# A nanobody against a Verrucomicrobiales endonuclease

A methionine sits on one of the target's helices, its flexible, greasy side chain surrounded by a nanobody. That is where we begin. The target is an endonuclease from Verrucomicrobiales, possibly just one domain of it. Every structure here is modeled, and every verdict on binding is a prediction from a computed interface score, with nothing measured.

The target: MLTPTDIAEYGERHVEKWLIEHGYRCYHHKQLHGSKDLEARSDENNLLIHVSASLEPRHAPDLTQTDHDSVCARAMMLGFDPWMAQVQVDRHGDLFGEIEWKKLK

The starting nanobody: QVQLVESGGGLVQAGGSLRLSCTASGRTSNVFSVAWFRQAPGKEREFLATVQLKSGYTYYMDSVKGRFTISRDKGKNTVYLQMDSLKPEDTAVYYCTALDTGEYYIQYWGQGTQVTVSS

Structure prediction before any mutation:
Amino acid sequence: MLTPTDIAEYGERHVEKWLIEHGYRCYHHKQLHGSKDLEARSDENNLLIHVSASLEPRHAPDLTQTDHDSVCARAMMLGFDPWMAQVQVDRHGDLFGEIEWKKLK
Amino acid sequence: QVQLVESGGGLVQAGGSLRLSCTASGRTSNVFSVAWFRQAPGKEREFLATVQLKSGYTYYMDSVKGRFTISRDKGKNTVYLQMDSLKPEDTAVYYCTALDTGEYYIQYWGQGTQVTVSS
């Protein structure tokens, strides 16, 4: 049975794989608590990505206004473009459907 | 840990100027950037400008570009927001924030300073 932590980690791995396949170099930001950010760099742009994941068939949660503003603030302070990736996984941690990308600013 | 204190707020007439200061203390060696936000009553907190302490990179929201200037002093413990051509709409509590990017990414906030622009 997947725990909430397992679901989040699988979701992050799927997003990272997608980014690498699309020409990005990825770096994980360590945080003491809260959601984890992915940093993705390419020759064209640099992204800060919040990953929101859920066990299918549940839709991955949207950001609260507070979390949205927090991600955007960090992105502006880092000089990156802020995005959210919403990911569904199945009971084995495999990607269910497509990653949904939303630009946050 | 990093502590931030804003100062320089007050009452000013429309068209006037103020200079806000954000002084950092504590373990500041890994602070990557500092930014200014503001929050007017009943509104959400709004990003205004940021400066990266080593590179000098700055970024401004369009609403304040050309009127506000973010800078830091040579000592690297104080960041300023020079606010010119102030409008009543700029009335808000102004906050500084610092992003530490050492072992962990940690964002610190000050307590805020009130700016009031009268007609």

We number straight along each chain, without an antibody scheme. Our methionine is the target's M77, and binder residues S33, A35, T50, T97 and L99 gather around it. The binder's framework meets the same helical stretch, while the tyrosines of its CDR3 loop reach the target's strand at H29 to Q31.

Each step makes mutations in the template, meaning the top-scoring nanobody at that point, and is judged against it.

## 1. S33Y, A35V and Y59K

S33Y and A35V in CDR1, with Y59K in CDR2, give a large predicted loss. In the template, S33 and A35 lie against target M77, the serine also hydrogen bonding to its backbone, and Y59 covers target M76. The variant has no reliable docking, so we can only infer that bigger side chains crowd the methionine. We keep the template.

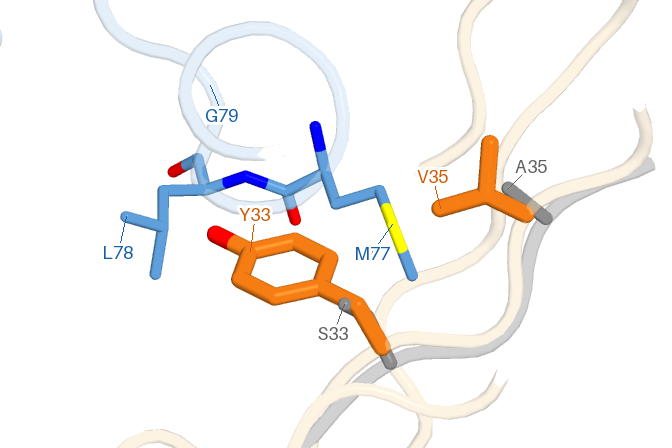
S33Y and A35V laid onto the template's pose near target M77, L78 and G79, with old side chains gray, new ones orange and target residues blue. In every panel, a dashed line is a polar contact in that particular model; a bond that most other predictions lack is treated as absent in the text.

## 2. A98D, Y104F and Y105K

Within CDR3, A98D, Y104F and Y105K score far below the template. A98 only grazes target M77. Y104 lies along target K30 to L32, and Y105 touches H29 and L78 while pairing backbones with K30. The model cannot place this variant with confidence. Perhaps charges suit these spots poorly, though the mutations cannot be separated.

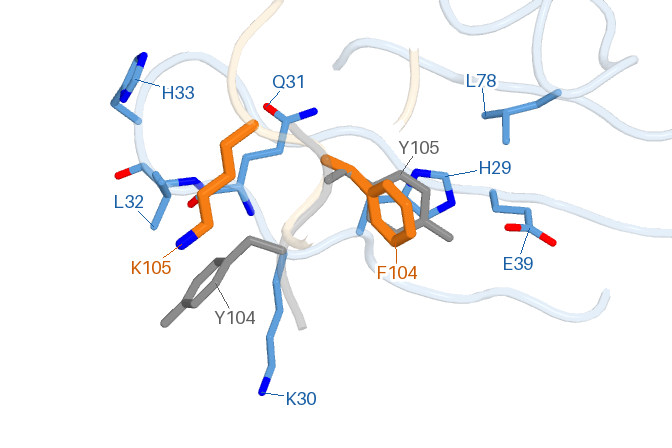
Y104F and Y105K on the template's pose, with target H29 to H33, E39 and L78.

## 3. T97H, Y105L and Q107K

Next, T97H, Y105L and Q107K, all in CDR3, are expected to hurt badly. No dependable complex emerges. Histidine demands more room than T97 takes beside target M77, leucine lacks the ring of Y105, and lysine brings positive charge where Q107 brushes target R74. Any of these might be responsible.

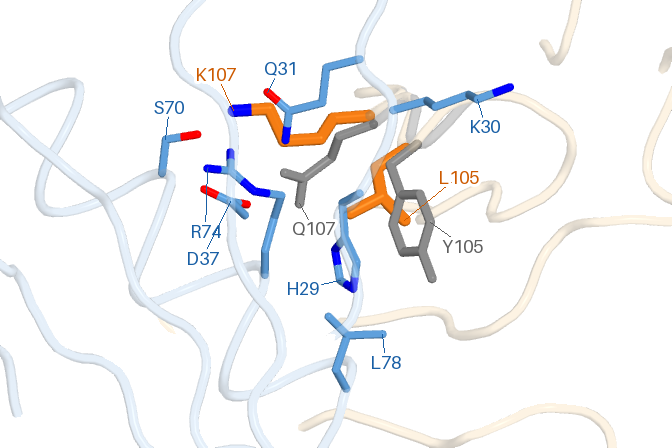
Y105L and Q107K on the template's pose, near target H29 to Q31, S70, R74 and L78.

## 4. E103I and Q107V

The CDR3 pair E103I and Q107V is far inferior by the score. Both trade a polar side chain for a branched hydrocarbon. E103 had only skimmed target K30, and Q107 the helix from S70 to M77. The variant's placement is uncertain, and such light contacts do not explain the result.

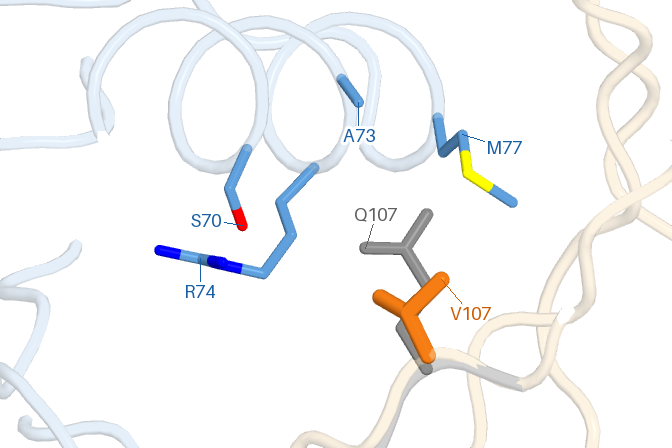
Q107V on the template's pose, beside target S70, A73, R74 and M77.

## 5. F32Y and T101S

With F32Y in CDR1 and T101S in CDR3, we get a large predicted loss. F32 rests against target L78, which T101 just reaches. Adding a hydroxyl and removing a methyl could make that leucine's surroundings too polar, but there is no trustworthy model to check this against.

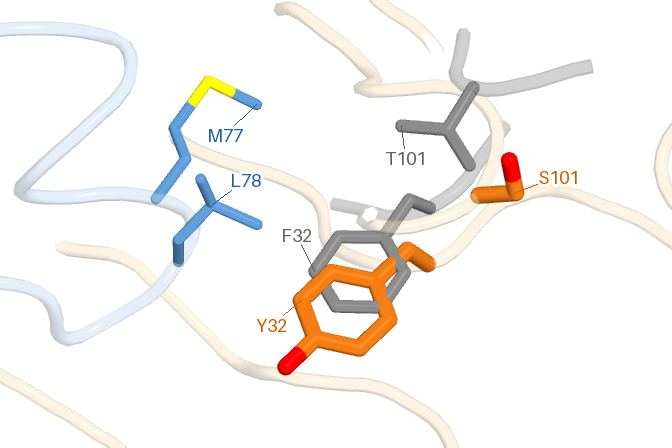
F32Y and T101S with target M77 and L78.

## 6. S33P, A98P and L99I

S33P in CDR1, together with A98P and L99I in CDR3, scores far below the template. All three positions border target M77, and L99 also spans R74 and L78. Proline restricts the backbone, and isoleucine branches closer to it than leucine does. The loops may lose their fit, since no convincing docking appears.

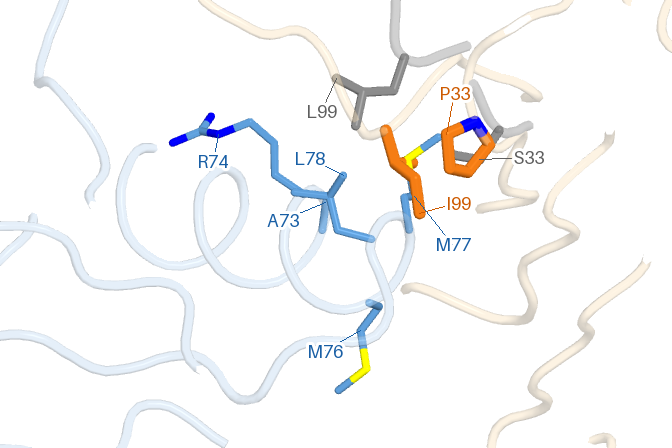
L99I and S33P on the template's pose, by target A73, R74 and M76 to L78.

## 7. S29F, K54G and Q107A

Now one mutation per loop: S29F, K54G and Q107A are expected to hurt severely. Neither S29 nor K54 has a lasting contact with the target, and Q107 only brushes its helix. Yet the model cannot settle on a complex. The contacts leave this one unexplained.

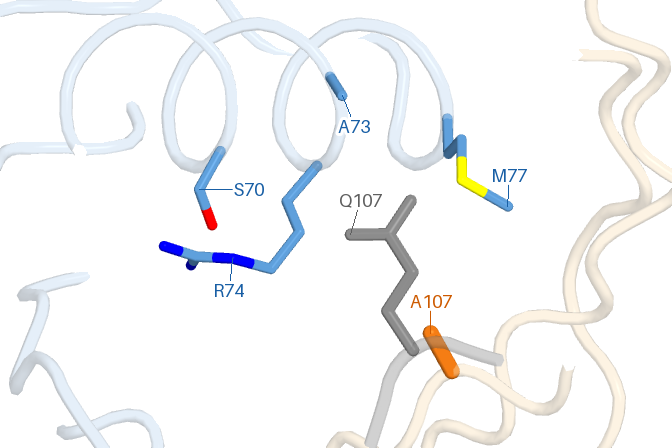
Q107A beside target S70, A73, R74 and M77.

## 8. T50Y and Y59I

In CDR2, T50Y and Y59I bring a heavy predicted loss. T50 sits against target M77 and Y59 against M76. The variant cannot be positioned reliably. One plausible reading is that a tyrosine ring overfills the space threonine occupies.

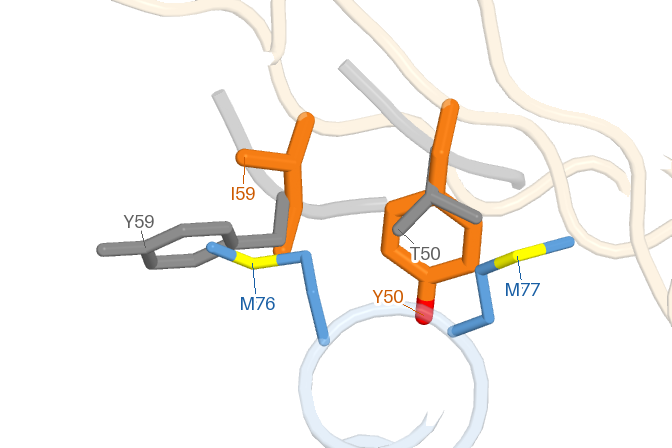
T50Y and Y59I with target M76 and M77.

## 9. A35S, Q52R and Y104R

A35S, Q52R and Y104R, spread across the three loops, are far inferior by the score. A35 touches target M77, Q52 hydrogen bonds to the backbone of L78, and Y104 lies beside K30. Serine adds polarity near the methionine, and arginine at 104 might repel the target's lysine. With the docking unresolved, these remain guesses, and our starting design is still the template.

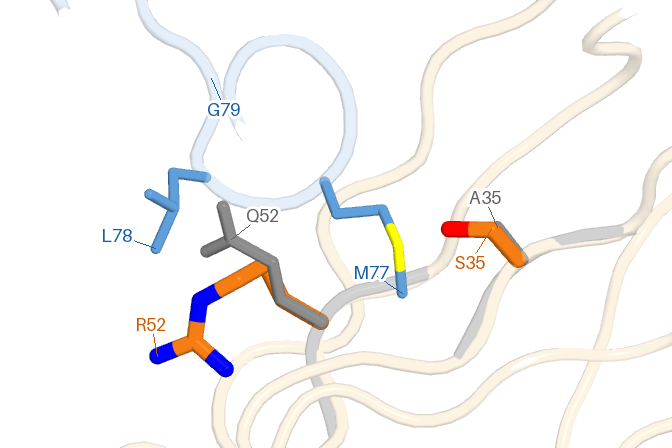
Q52R and A35S on the template's pose, near target M77, L78 and G79.

## 10. S33A, G56T and Q107V

S33A in CDR1, G56T in CDR2 and Q107V in CDR3 give a predicted gain. A33 gives up serine's hydrogen bond but stays against target M77. V107 settles onto target A73, R74 and M77, which glutamine only brushed, while position 56 still makes no stable contact. An unfavorable approach between binder E44 and target D69, both acidic, also disappears.

Snugger nonpolar contact is a reasonable explanation. But Q107V was also in step 4, so valine alone guarantees nothing. All three mutations enter the template.

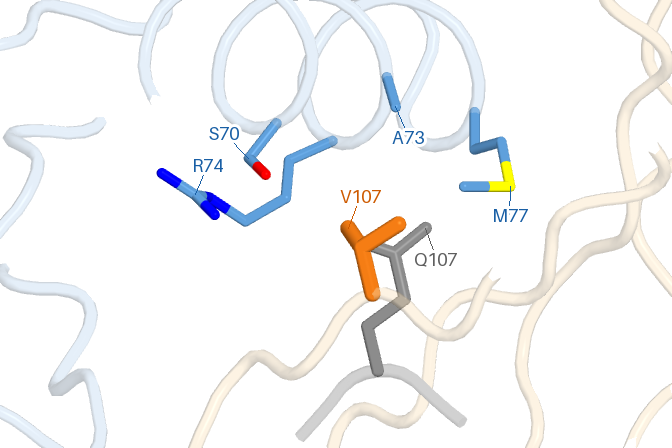
Q107V against target S70, A73, R74 and M77.

## 11. T50V, L99Q and E103L

T50V in CDR2, plus L99Q and E103L in CDR3, scores far below this new template. Valine drops the hydroxyl of T50 beside target M77. Glutamine puts an amide where L99 meets target R74, M77 and L78. And leucine cannot make the salt bridge that E103 now forms with target K30. No credible complex results, possibly because the hydrophobic center is disturbed.

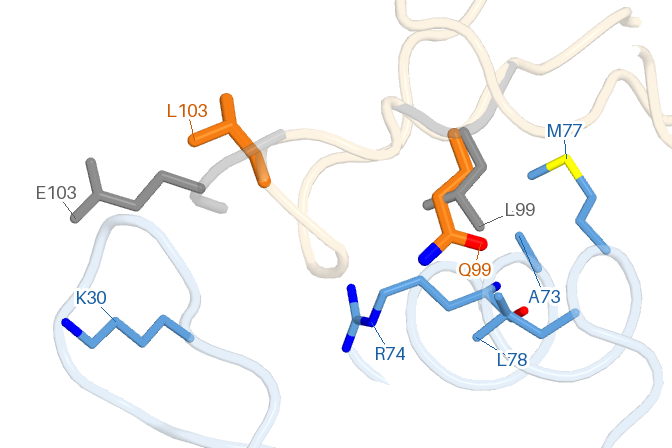
L99Q and E103L on the template's pose, with target K30, A73, R74, M77 and L78.

## 12. A33M, T50E and Q52I

A33M in CDR1, with T50E and Q52I in CDR2, is expected to hurt greatly. The nanobody docks in a different way. M33 reaches target A73 as well as M77. E50 leaves M77 for a hydrogen bond to target S70 and a salt bridge with R74. Position 52, whose glutamine bonded to the M77 backbone in the template, now just grazes target T66. Notice that attractive new contacts need not make up for a disrupted arrangement.

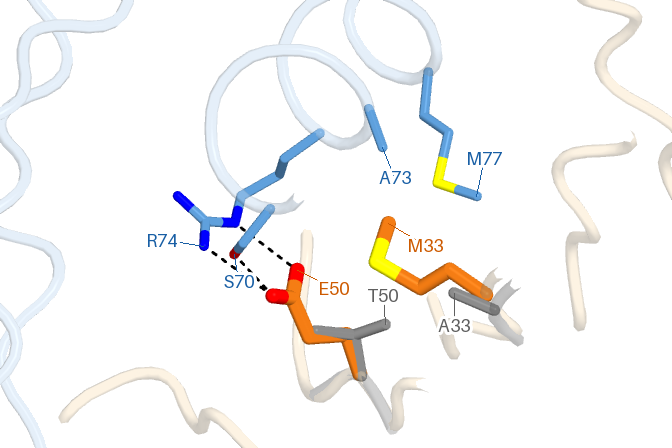
A33M and T50E near target S70, A73, R74 and M77, with the old binder laid onto the new pose.

## 13. F32I and Y105F

F32I in CDR1 and Y105F in CDR3 are inferior by the score. I32 hardly reaches target L78. F105 keeps target H29 and the backbone bond to K30, but also lets go of L78. Binder T50 takes over from Q52 in bonding to the M77 backbone, while Y59 leaves target M76 and V107 leaves A73. Thinner coverage of the helix, especially L78, is a likely cost.

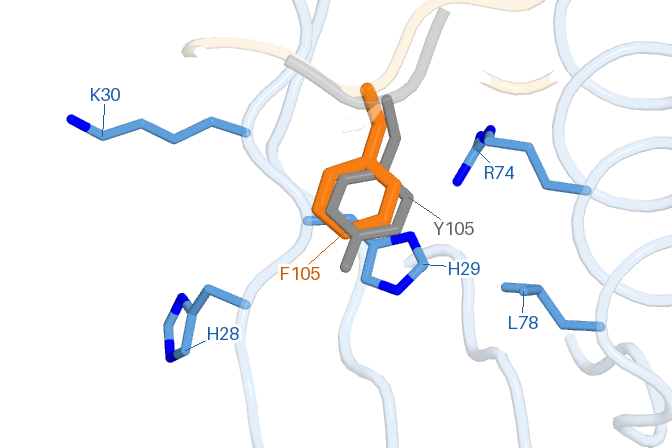
Y105F with target H28 to K30, R74 and L78.

## 14. Y59I, A98I and I106D

Y59I in CDR2, with A98I and I106D in CDR3, scores above the template. Where I106 simply leaned on target L32, D106 hydrogen bonds to its backbone, a natural job for a short carboxylate. In the framework, binder R45 gains a salt bridge with target D69, and W109 a hydrogen bond to S70.

These polar links seem to outweigh I59 losing target M76 and V107 losing A73. I98, like alanine, only skims M77. No single mutation can take the credit, and all three carry forward.

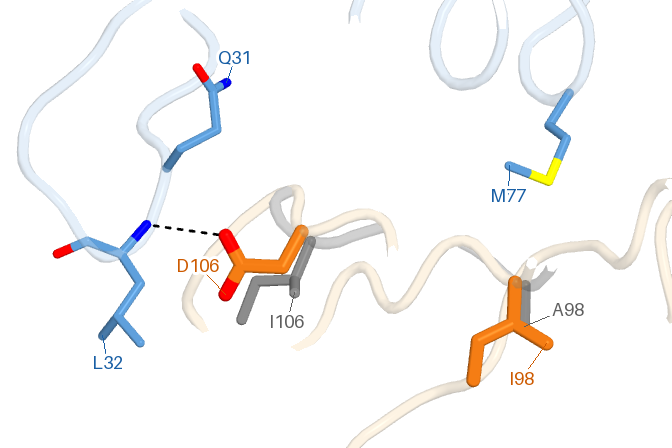
I106D and A98I with target Q31, L32 and M77.

## 15. Y104F and Y105W

Swapping CDR3 aromatics with Y104F and Y105W yields a predicted loss. F104 keeps tyrosine's contacts with target K30 to L32. W105 holds H29 and the K30 backbone bond, and adds L78, which Y105 does not cover in this template. The contacts do not account for the drop, and both tyrosines stay.

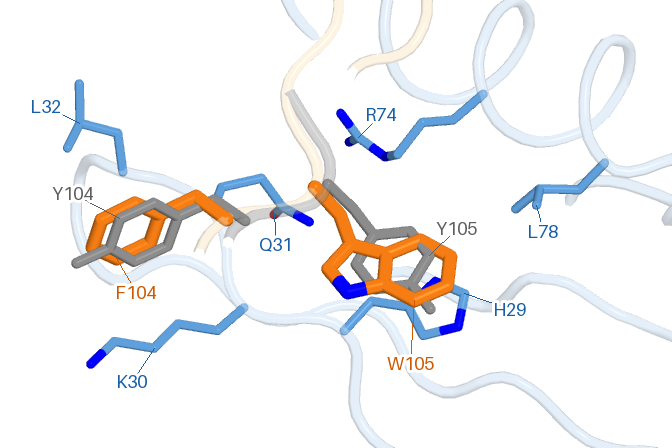
Y105W and Y104F with target H29 to L32, R74 and L78.

## 16. I98A and E103I

I98A and E103I, both in CDR3, are expected to help. The restored alanine grazes target M77 just as isoleucine did. E103 no longer has a stable partner in this template, so there is no salt bridge to lose, and I103 lightly touches target K30. So small a change hardly explains the gain.

We carry both forward. The template now contains both mutations from step 4, a reminder that their effect depends on the surrounding sequence.

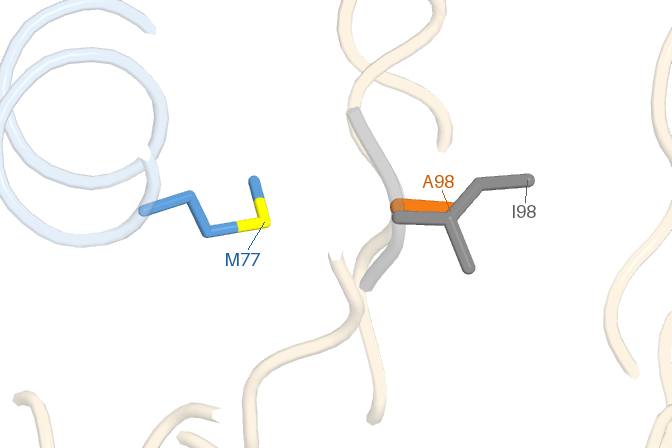
I98A beside target M77.

## 17. A33V and D106F

A33V in CDR1 and D106F in CDR3 score far below the template. Valine adds bulk against target M77. Phenylalanine cannot supply the hydrogen bond that D106 makes to the backbone of target L32 as it nestles against that residue. Either could be why the docking becomes unreliable.

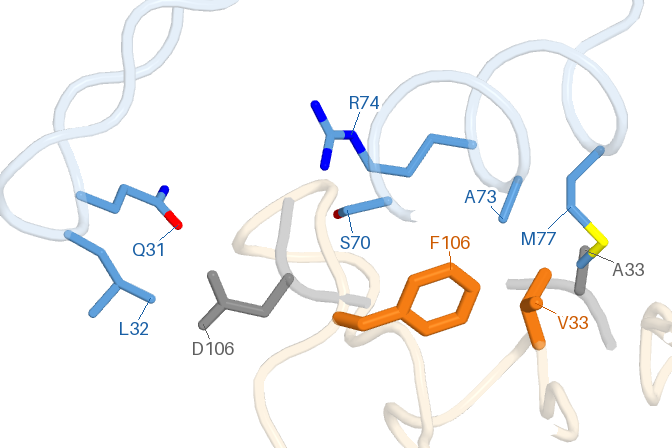
D106F and A33V with target Q31, L32, S70, A73, R74 and M77.

## 18. Y57D, L99Y and D106G

Y57D in CDR2, alongside L99Y and D106G in CDR3, produces a large predicted loss. Aspartate removes the ring lying over target G79, tyrosine may crowd the space between target R74, M77 and L78, and glycine leaves no side chain for L32. The model finds no secure placement, so the blame cannot be divided.

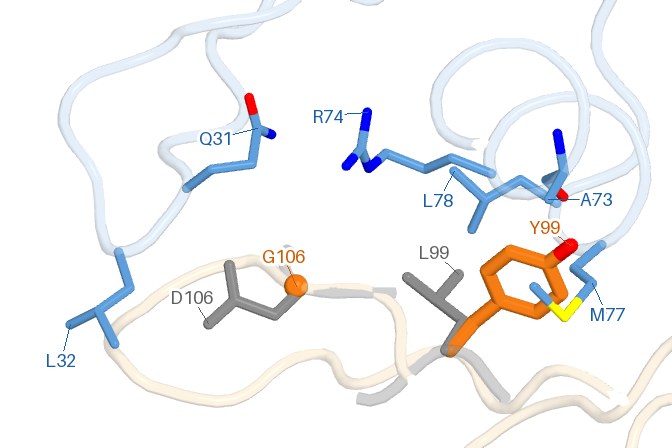
L99Y and D106G on the template's pose, near target Q31, L32, A73, R74, M77 and L78.

## 19. Q52F, A98I and D106Q

Q52F in CDR2, with A98I and D106Q in CDR3, is far inferior by the score, and its docking is uncertain. Phenylalanine cannot replace the bond from Q52 to the backbone of target M77, and glutamine may be too long for aspartate's place at L32. Isoleucine at 98, on the fringe of M77, was accommodated in step 14, which makes it a weaker suspect.

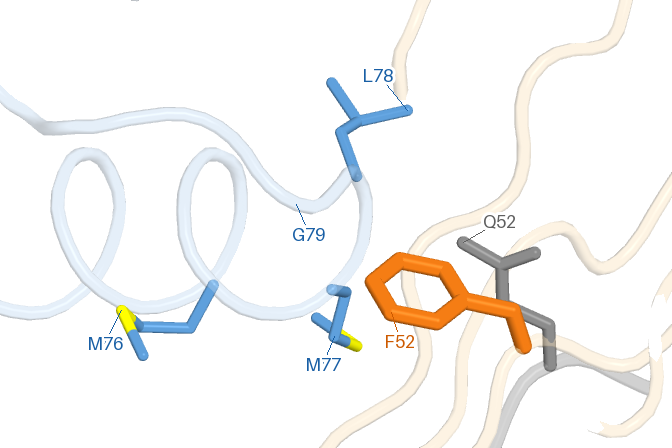
Q52F on the template's pose, by target M76 to G79.

## What this target wants

The best design is the one from step 16: QVQLVESGGGLVQAGGSLRLSCTASGRTSNVFAVAWFRQAPGKEREFLATVQLKSTYTIYMDSVKGRFTISRDKGKNTVYLQMDSLKPEDTAVYYCTALDTGIYYDVYWGQGTQVTVSS

It carries S33A, G56T, Y59I, E103I, I106D and Q107V. It scores far above the start, and its interface is predicted with confidence.

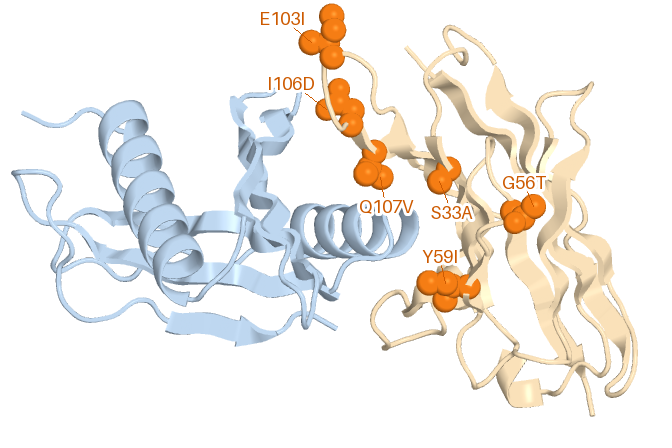
The final complex, with the target pale blue, the binder pale orange and side chains that differ from the start as orange spheres.

So, back to our methionine. The predictions favor a close, uncharged lining for target M77: small residues at binder 33 and 35, threonines at 50 and 97, leucine at 99 and valine at 107. Around it, they favor aromatic cover, with binder F32 on target L78, F37 on A73, F47 on M76 and Y57 on G79, while Y104 and Y105 follow the target's strand.

At the edges, they favor well-placed polar groups. Binder Q52 bonds to the backbone of target M77 and D106 to that of L32, while R45 pairs with target D69 and W109 with S70.

What should we avoid? Designs that put bulk or charge into the methionine's lining, or replaced F32, Q52, L99, either CDR3 tyrosine or the newly gained D106, all score below their templates. Because the mutations came in groups, take these as warnings about combinations, with the role of each single residue still an inference.